Target: integron gene cassette protein, from bacteria. Its sequence: MNLIACEEIDWHDCVIRSVLISPVNDQVELLVDYPVNWDENQWAPRVLKFLDAHGYKEYEGPFAGTPTILAATSSTQQNGWKLIRLDTNAGFREVFCKGISLELPATG

Starting nanobody, numbered sequentially along the chain: QVQLVESGGGSVQAGGSLRLSCAASGRTSSFYDVAWFRQAPGKERENVAVIRWRTGYTYYAESVKGRFTISRDNAKNTVYLQMNSLKPEDTAVYYCAATKIFPLERDNPNEYDYWGQGTQVTVSS

The predicted pose of the binder on its target:
Amino acid sequence: MNLIACEEIDWHDCVIRSVLISPVNDQVELLVDYPVNWDENQWAPRVLKFLDAHGYKEYEGPFAGTPTILAATSSTQQNGWKLIRLDTNAGFREVFCKGISLELPATG
Amino acid sequence: QVQLVESGGGSVQAGGSLRLSCAASGRTSSFYDVAWFRQAPGKERENVAVIRWRTGYTYYAESVKGRFTISRDNAKNTVYLQMNSLKPEDTAVYYCAATKIFPLERDNPNEYDYWGQGTQVTVSS
Repeated sequence: MNLIACEEIDWHDCVIRSVLISPVNDQVELLVDYPVNWDENQWAPRVLKFLDAHGYKEYEGPFAGTPTILAATSSTQQNGWKLIRLDTNAGFREVFCKGISLELPATG
Repeated sequence: QVQLVESGGGSVQAGGSLRLSCAASGRTSSFYDVAWFRQAPGKERENVAVIRWRTGYTYYAESVKGRFTISRDNAKNTVYLQMNSLKPEDTAVYYCAATKIFPLERDNPNEYDYWGQGTQVTVSS
């Protein structure tokens, strides 16, 4: 599992399909449709995993459809955690974490 | 058909500079990432730098960070590797590589579908 910088992720137009919060290992996972081939206009499922994650919050109103990420920012806090802010077409979401990974979904 | 052709290799004294070019032909608008790899004799091919075609995001291996710069010329379908403060350890064949598909492991050669022929860089002490 390799950490990925927030700036390396192609956040724009990722569609959030589900959220999994795993308190036992302090992880938050977003299952997203991720842009994998711009030439063929292809999206594929990927898991954006926030590691050592705390305080996942959604500040979004009612919305018909699934939230789509428009932009993300990362800011480092004094204690070394990063605050990740995801602006969506329905509002925004926040999470504190120490790292991000981008992974294939588990096969069912 | 995508083709990649490297140029700009050669011999240089330690501390010197070289600029490598990777000329791409075909549909370059389809690239997801373009990368430079290098391979020294008896060693595995290793990632040196990556550029995300659409966004311009760049990544560098730790061994070259601060000394090498990857860039692209929007007008020419050309990717460059500016190599400064060269060391004998940088001696290798340098390869340009590209993929149309998001590379989950950006430093893994198997993620890249298109490869140039390589250009030799030799740094003498």

Every structure and every effect on binding described here comes from computation, not from experiment.

## Mutant 1

Q: Is the nanobody mutant R54Q/L104V predicted to be better than, worse than or tied with the starting design?

A: Far worse. In the starting design, R54 in CDR2 rests against target W38, and L104 in CDR3 lies along target L102, E103 and L104. The mutant cannot be placed reliably on the target. Losing a charge or shortening a hydrophobic side chain could each be responsible.

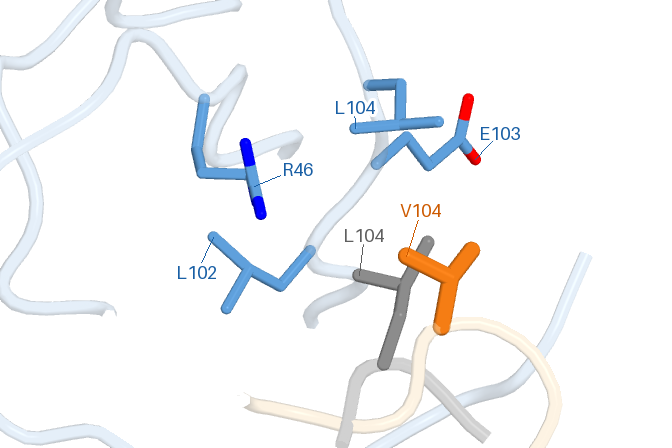
Close-up of L104V near target R46, L102, E103 and L104, with the old side chain gray, the new one orange and the target's residues blue. Only one of the repeated predictions is pictured each time, with dashes for its possible hydrogen bonds; the discussion ignores those that don't recur across predictions.

## Mutant 2

Q: Is Y32V/Y57H expected to bind more tightly than the starting design?

A: No, far less tightly. Y32 in CDR1 hydrogen-bonds to target D10 and the P35 backbone and touches V36 and W38, while Y57 in CDR2 covers target E7 and E8. Both replacements are smaller, and valine cannot form side-chain hydrogen bonds. No dependable complex emerges, and the two effects cannot be separated.

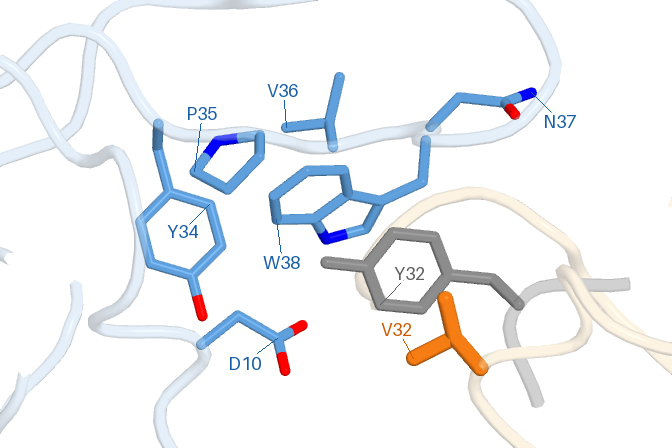
Y32V beside target D10 and Y34 through W38.

## Mutant 3

Q: Is predicted binding preserved, improved or reduced following R52G?

A: Greatly reduced. R52 in CDR2 forms a salt bridge with target D10 and a hydrogen bond to the E8 backbone. Glycine has no side chain for either, and the binding pose becomes uncertain. This lone substitution suggests that the acidic patch needs a partner at position 52.

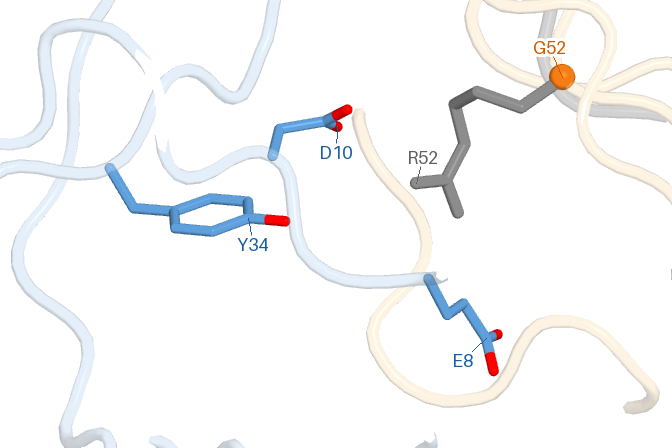
R52G laid onto the earlier design's pose, with target E8, D10 and Y34.

## Mutant 4

Q: Is Y32R bad news for modelled binding?

A: No, it improves. R32 turns tyrosine's hydrogen bond with target D10 into a salt bridge, bonds to the backbone of P35 and V36, and still touches W38. Binder R52 gives up its bridge to D10 and rests on E8, while binder K100 pairs with target D39. Better charge matching plausibly outweighs some lost packing. Y32R is carried forward.

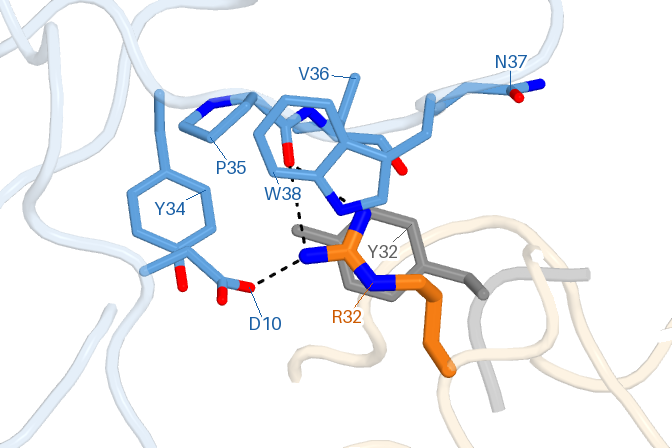
Y32R among target D10 and Y34 through W38.

## Mutant 5

Q: Against the best design so far, does R32P rate as better, worse or a tie in the prediction?

A: Far better. Proline gives up arginine's salt bridge and hydrogen bonds and simply sits against target N37. Binder R27 and K100 also lose their bridges to target D39. In exchange, R54 settles on target D10, the K100 backbone bonds to target N37, and I101 meets target V36. A compact, rigid residue may let the neighbouring loops seat more closely. R32P is carried forward.

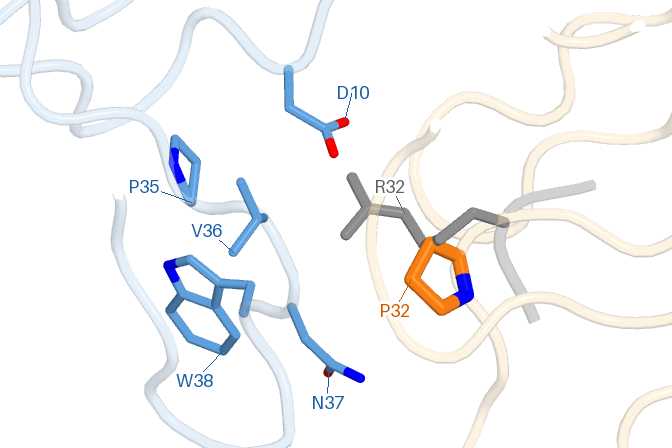
R32P with target D10 and P35 through W38.

## Mutant 6

Q: Does T55N bind more tightly in the model than the best design so far?

A: No, about as tightly. T55 in CDR2 leans on target E8, whereas asparagine hydrogen-bonds to D10 and the backbone of E7 and E8. Binder R54 gains a salt bridge with target D13, but Y57 leaves target A5. The new polar bonds may merely replace bonds to water. T55 stays.

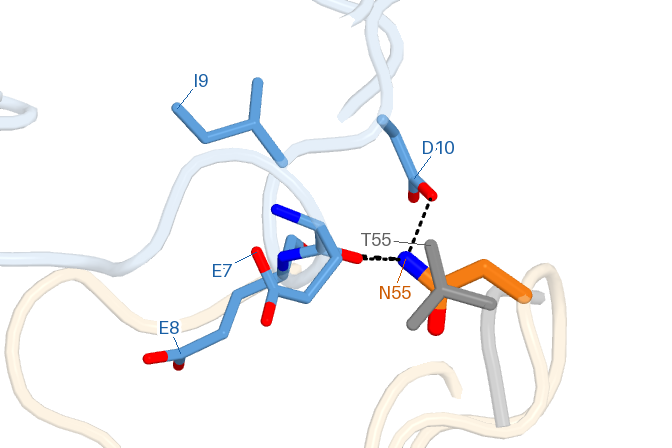
T55N next to target E7, E8, I9 and D10.

## Mutant 7

Q: Does R54K/F102W preserve, improve or reduce computed binding?

A: It reduces it. Lysine keeps R54's contact with target W38 but loses D10. In CDR3, tryptophan retains F102's backbone pairing with target V36 and its packing on Y34, V36 and L102. It adds a hydrogen bond to Y34, yet it too loses D10. Uncovering D10 may be the cost, though neither substitution is tested alone.

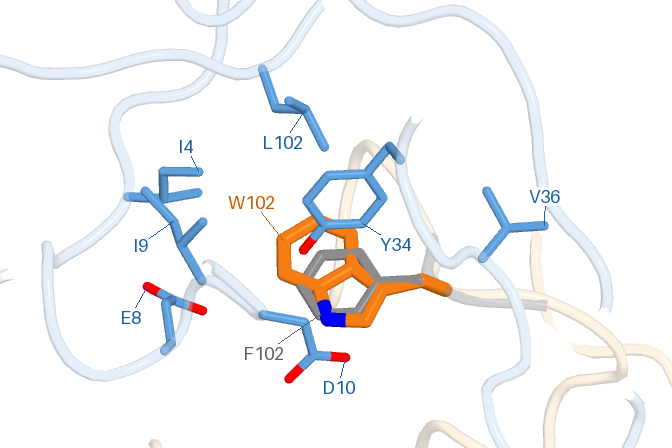
F102W surrounded by target I4, E8, I9, D10, Y34, V36 and L102.

## Mutant 8

Q: Does T55N/E105Q spell trouble for predicted binding?

A: No, it is roughly neutral. N55 again bonds to target D10 and the E7 and E8 backbone, and Q105 in CDR3 touches target N2 just as glutamate does. Since T55N alone is also neutral, the charge at position 105 seems to matter little here. Neither substitution is kept.

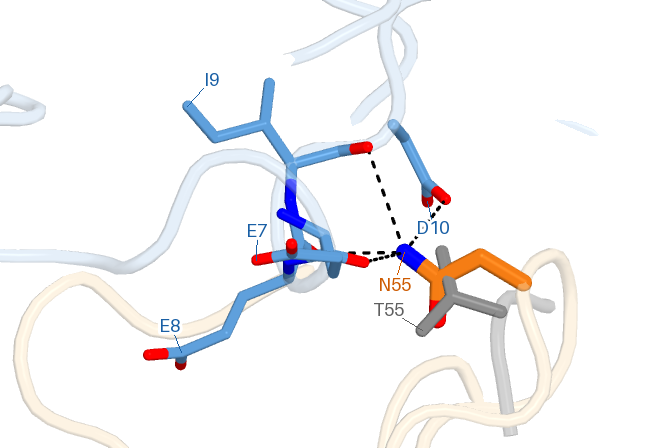
T55N alongside target E7 through D10.

## Mutant 9

Q: Better, worse or tie: what is the prediction for R52G/I101T?

A: Far worse, with no trustworthy pose. In the best design so far, R52 forms a salt bridge with target E8, and I101 in CDR3 rests on target V36. R52G is already very damaging alone in mutant 3, so it may account for this result too.

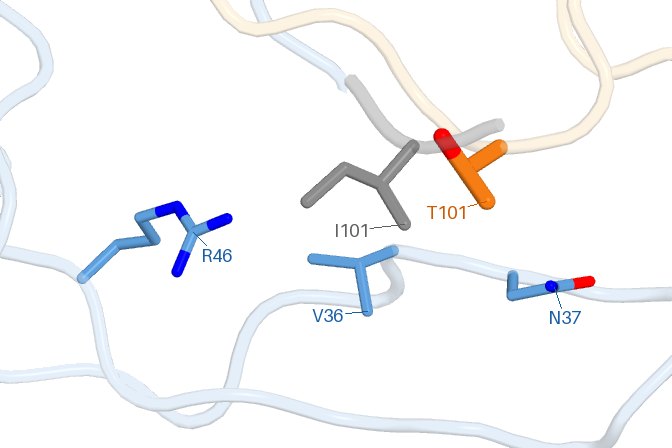
I101T near target V36, N37 and R46.

## Mutant 10

Q: Is I101T alone expected to bind more tightly than the best design so far?

A: No, less tightly. Threonine still touches target V36, but it is shorter and brings a hydroxyl to a nonpolar neighbour, which probably makes a poorer match. The milder loss supports the idea that R52G does much of the damage in mutant 9.

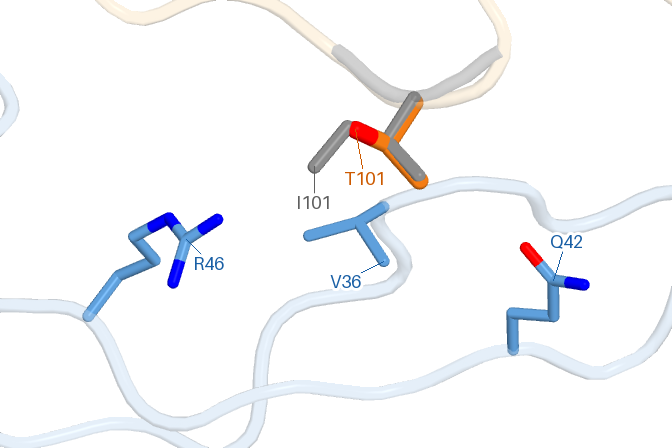
I101T with target V36, Q42 and R46.

## Mutant 11

Q: After R52K/K100D, is modelled binding preserved, improved or reduced?

A: Improved. K52 maintains the salt bridge with target E8. D100 in CDR3 keeps the hydrogen bond to target N37, which uses the binder's backbone and so can survive a charge reversal. Binder S29 now touches target E40, and F102 reaches target E8. The substituted residues' unchanged contacts do not explain the gain, and neither can be credited alone. Both are carried forward.

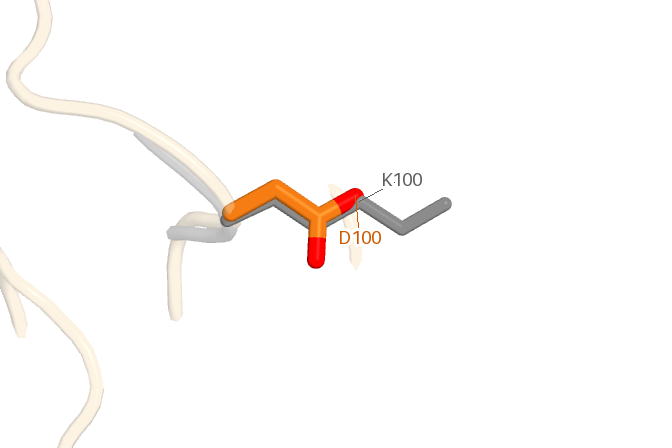
K100D, with no target residue close enough to be drawn.

## Mutant 12

Q: Is R54Q/L104I bad news for computed binding?

A: Yes, it suffers badly. Q54 still lies against target D10 and W38 but cannot form R54's salt bridge to D10. Binder I104 keeps leucine's partners and adds target R46, while E105 loses its hydrogen bond to target N2. The missing charge is a plausible cause, as R54Q also appears in mutant 1, but both mutants alter position 104 as well.

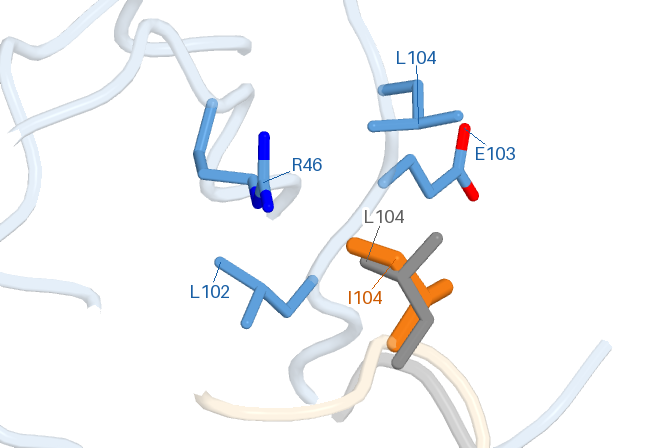
L104I facing target R46, L102, E103 and L104.

## Mutant 13

Q: Is R27G/T55Y predicted to come out better, worse or tied?

A: Far worse, and the model finds no convincing arrangement. R27 in CDR1 only grazes target N37 and E40, and T55 only brushes target E7 through D10, so lost contacts explain little. Tyrosine may crowd that stretch, or glycine may loosen CDR1.

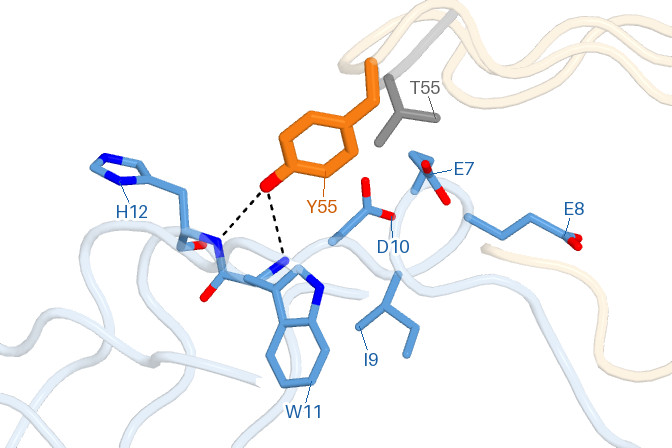
T55Y beside target E7 through H12.

## Mutant 14

Q: Does K52Q/Y57V give tighter predicted binding than the best design so far?

A: No, much weaker. Q52 replaces the salt bridge to target E8 with a hydrogen bond to its backbone. V57 still touches E8 but, unlike tyrosine, misses target A5 and E7. Binder S29, R54 and F102 also lose packing. Both the lost charge and the lost ring could contribute.

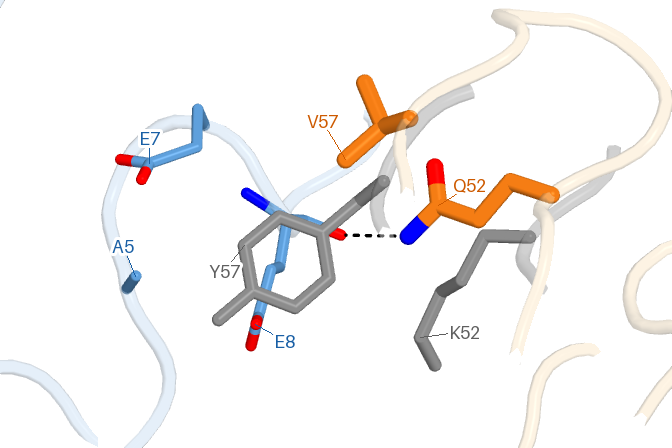
Y57V and K52Q with target A5, E7 and E8.

## Mutant 15

Q: Is expected binding preserved, improved or reduced by I101F/R106H?

A: Sharply reduced, with no reliable placement. R106 in CDR3 forms a salt bridge with target E8 and bonds to the target L3 backbone. Histidine is shorter and mostly uncharged, so it is unlikely to do the same. Phenylalanine may also be too bulky where I101 meets target V36.

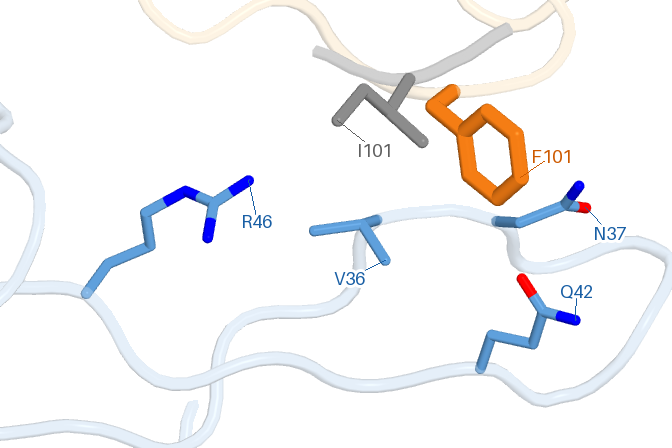
I101F near target V36, N37, Q42 and R46.

## Mutant 16

Q: Does E105S/R106W hurt binding in the model?

A: Yes, severely, and the complex is left undefined. Serine may be too short to repeat E105's hydrogen bond to target N2, and tryptophan cannot replace R106's salt bridge with target E8. Mutants 15 and 16 both remove R106, which suggests its importance without isolating it.

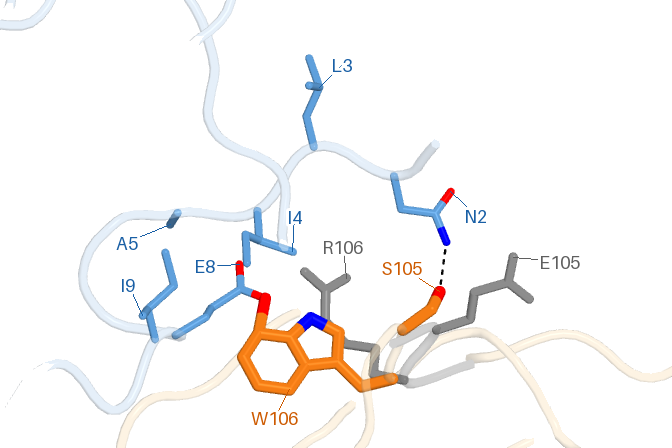
R106W and E105S with target N2 through A5, E8 and I9.

## The resulting design

Mutant 11 is the best overall, differing from the start by Y32P/R52K/K100D. It has a confidently modelled interface and is predicted to bind far better than the starting design.

Final sequence: QVQLVESGGGSVQAGGSLRLSCAASGRTSSFPDVAWFRQAPGKERENVAVIKWRTGYTYYAESVKGRFTISRDNAKNTVYLQMNSLKPEDTAVYYCAATDIFPLERDNPNEYDYWGQGTQVTVSS

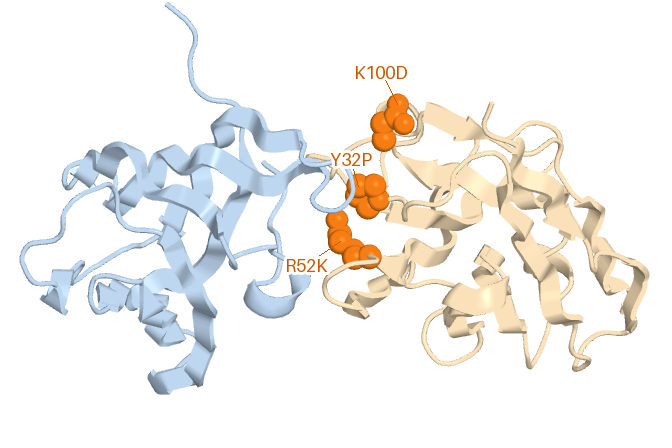
The whole final complex, with the target pale blue, the binder pale orange and the side chains that differ from the start as orange spheres.

## What this target wants

The predictions favor positive side chains around the target's acidic E8 and D10: lysine or arginine at binder position 52 and arginine at 54 and 106. Only position 52 is tested alone. Beside them, Y57 spreads its ring over target A5, E7 and E8.

They also favor a hydrophobic CDR3 core, with I101 on target V36, F102 against target Y34, V36 and L102, and binder L104 along target residues 102 to 104. In CDR1, proline at 32 beats arginine, which beats tyrosine, even though proline makes no hydrogen bonds to the target. Position 100 binds through its backbone and accepts aspartate, while N55 and Q105 are tolerated without benefit.

The clearest things to avoid are glycine at 52 and polar threonine at 101. Paired substitutions also warn against removing the charge at 54 or 106, shrinking Y57, or placing bulky rings at 55, 101 or 102. Extra hydrogen bonds alone do not ensure stronger predicted binding.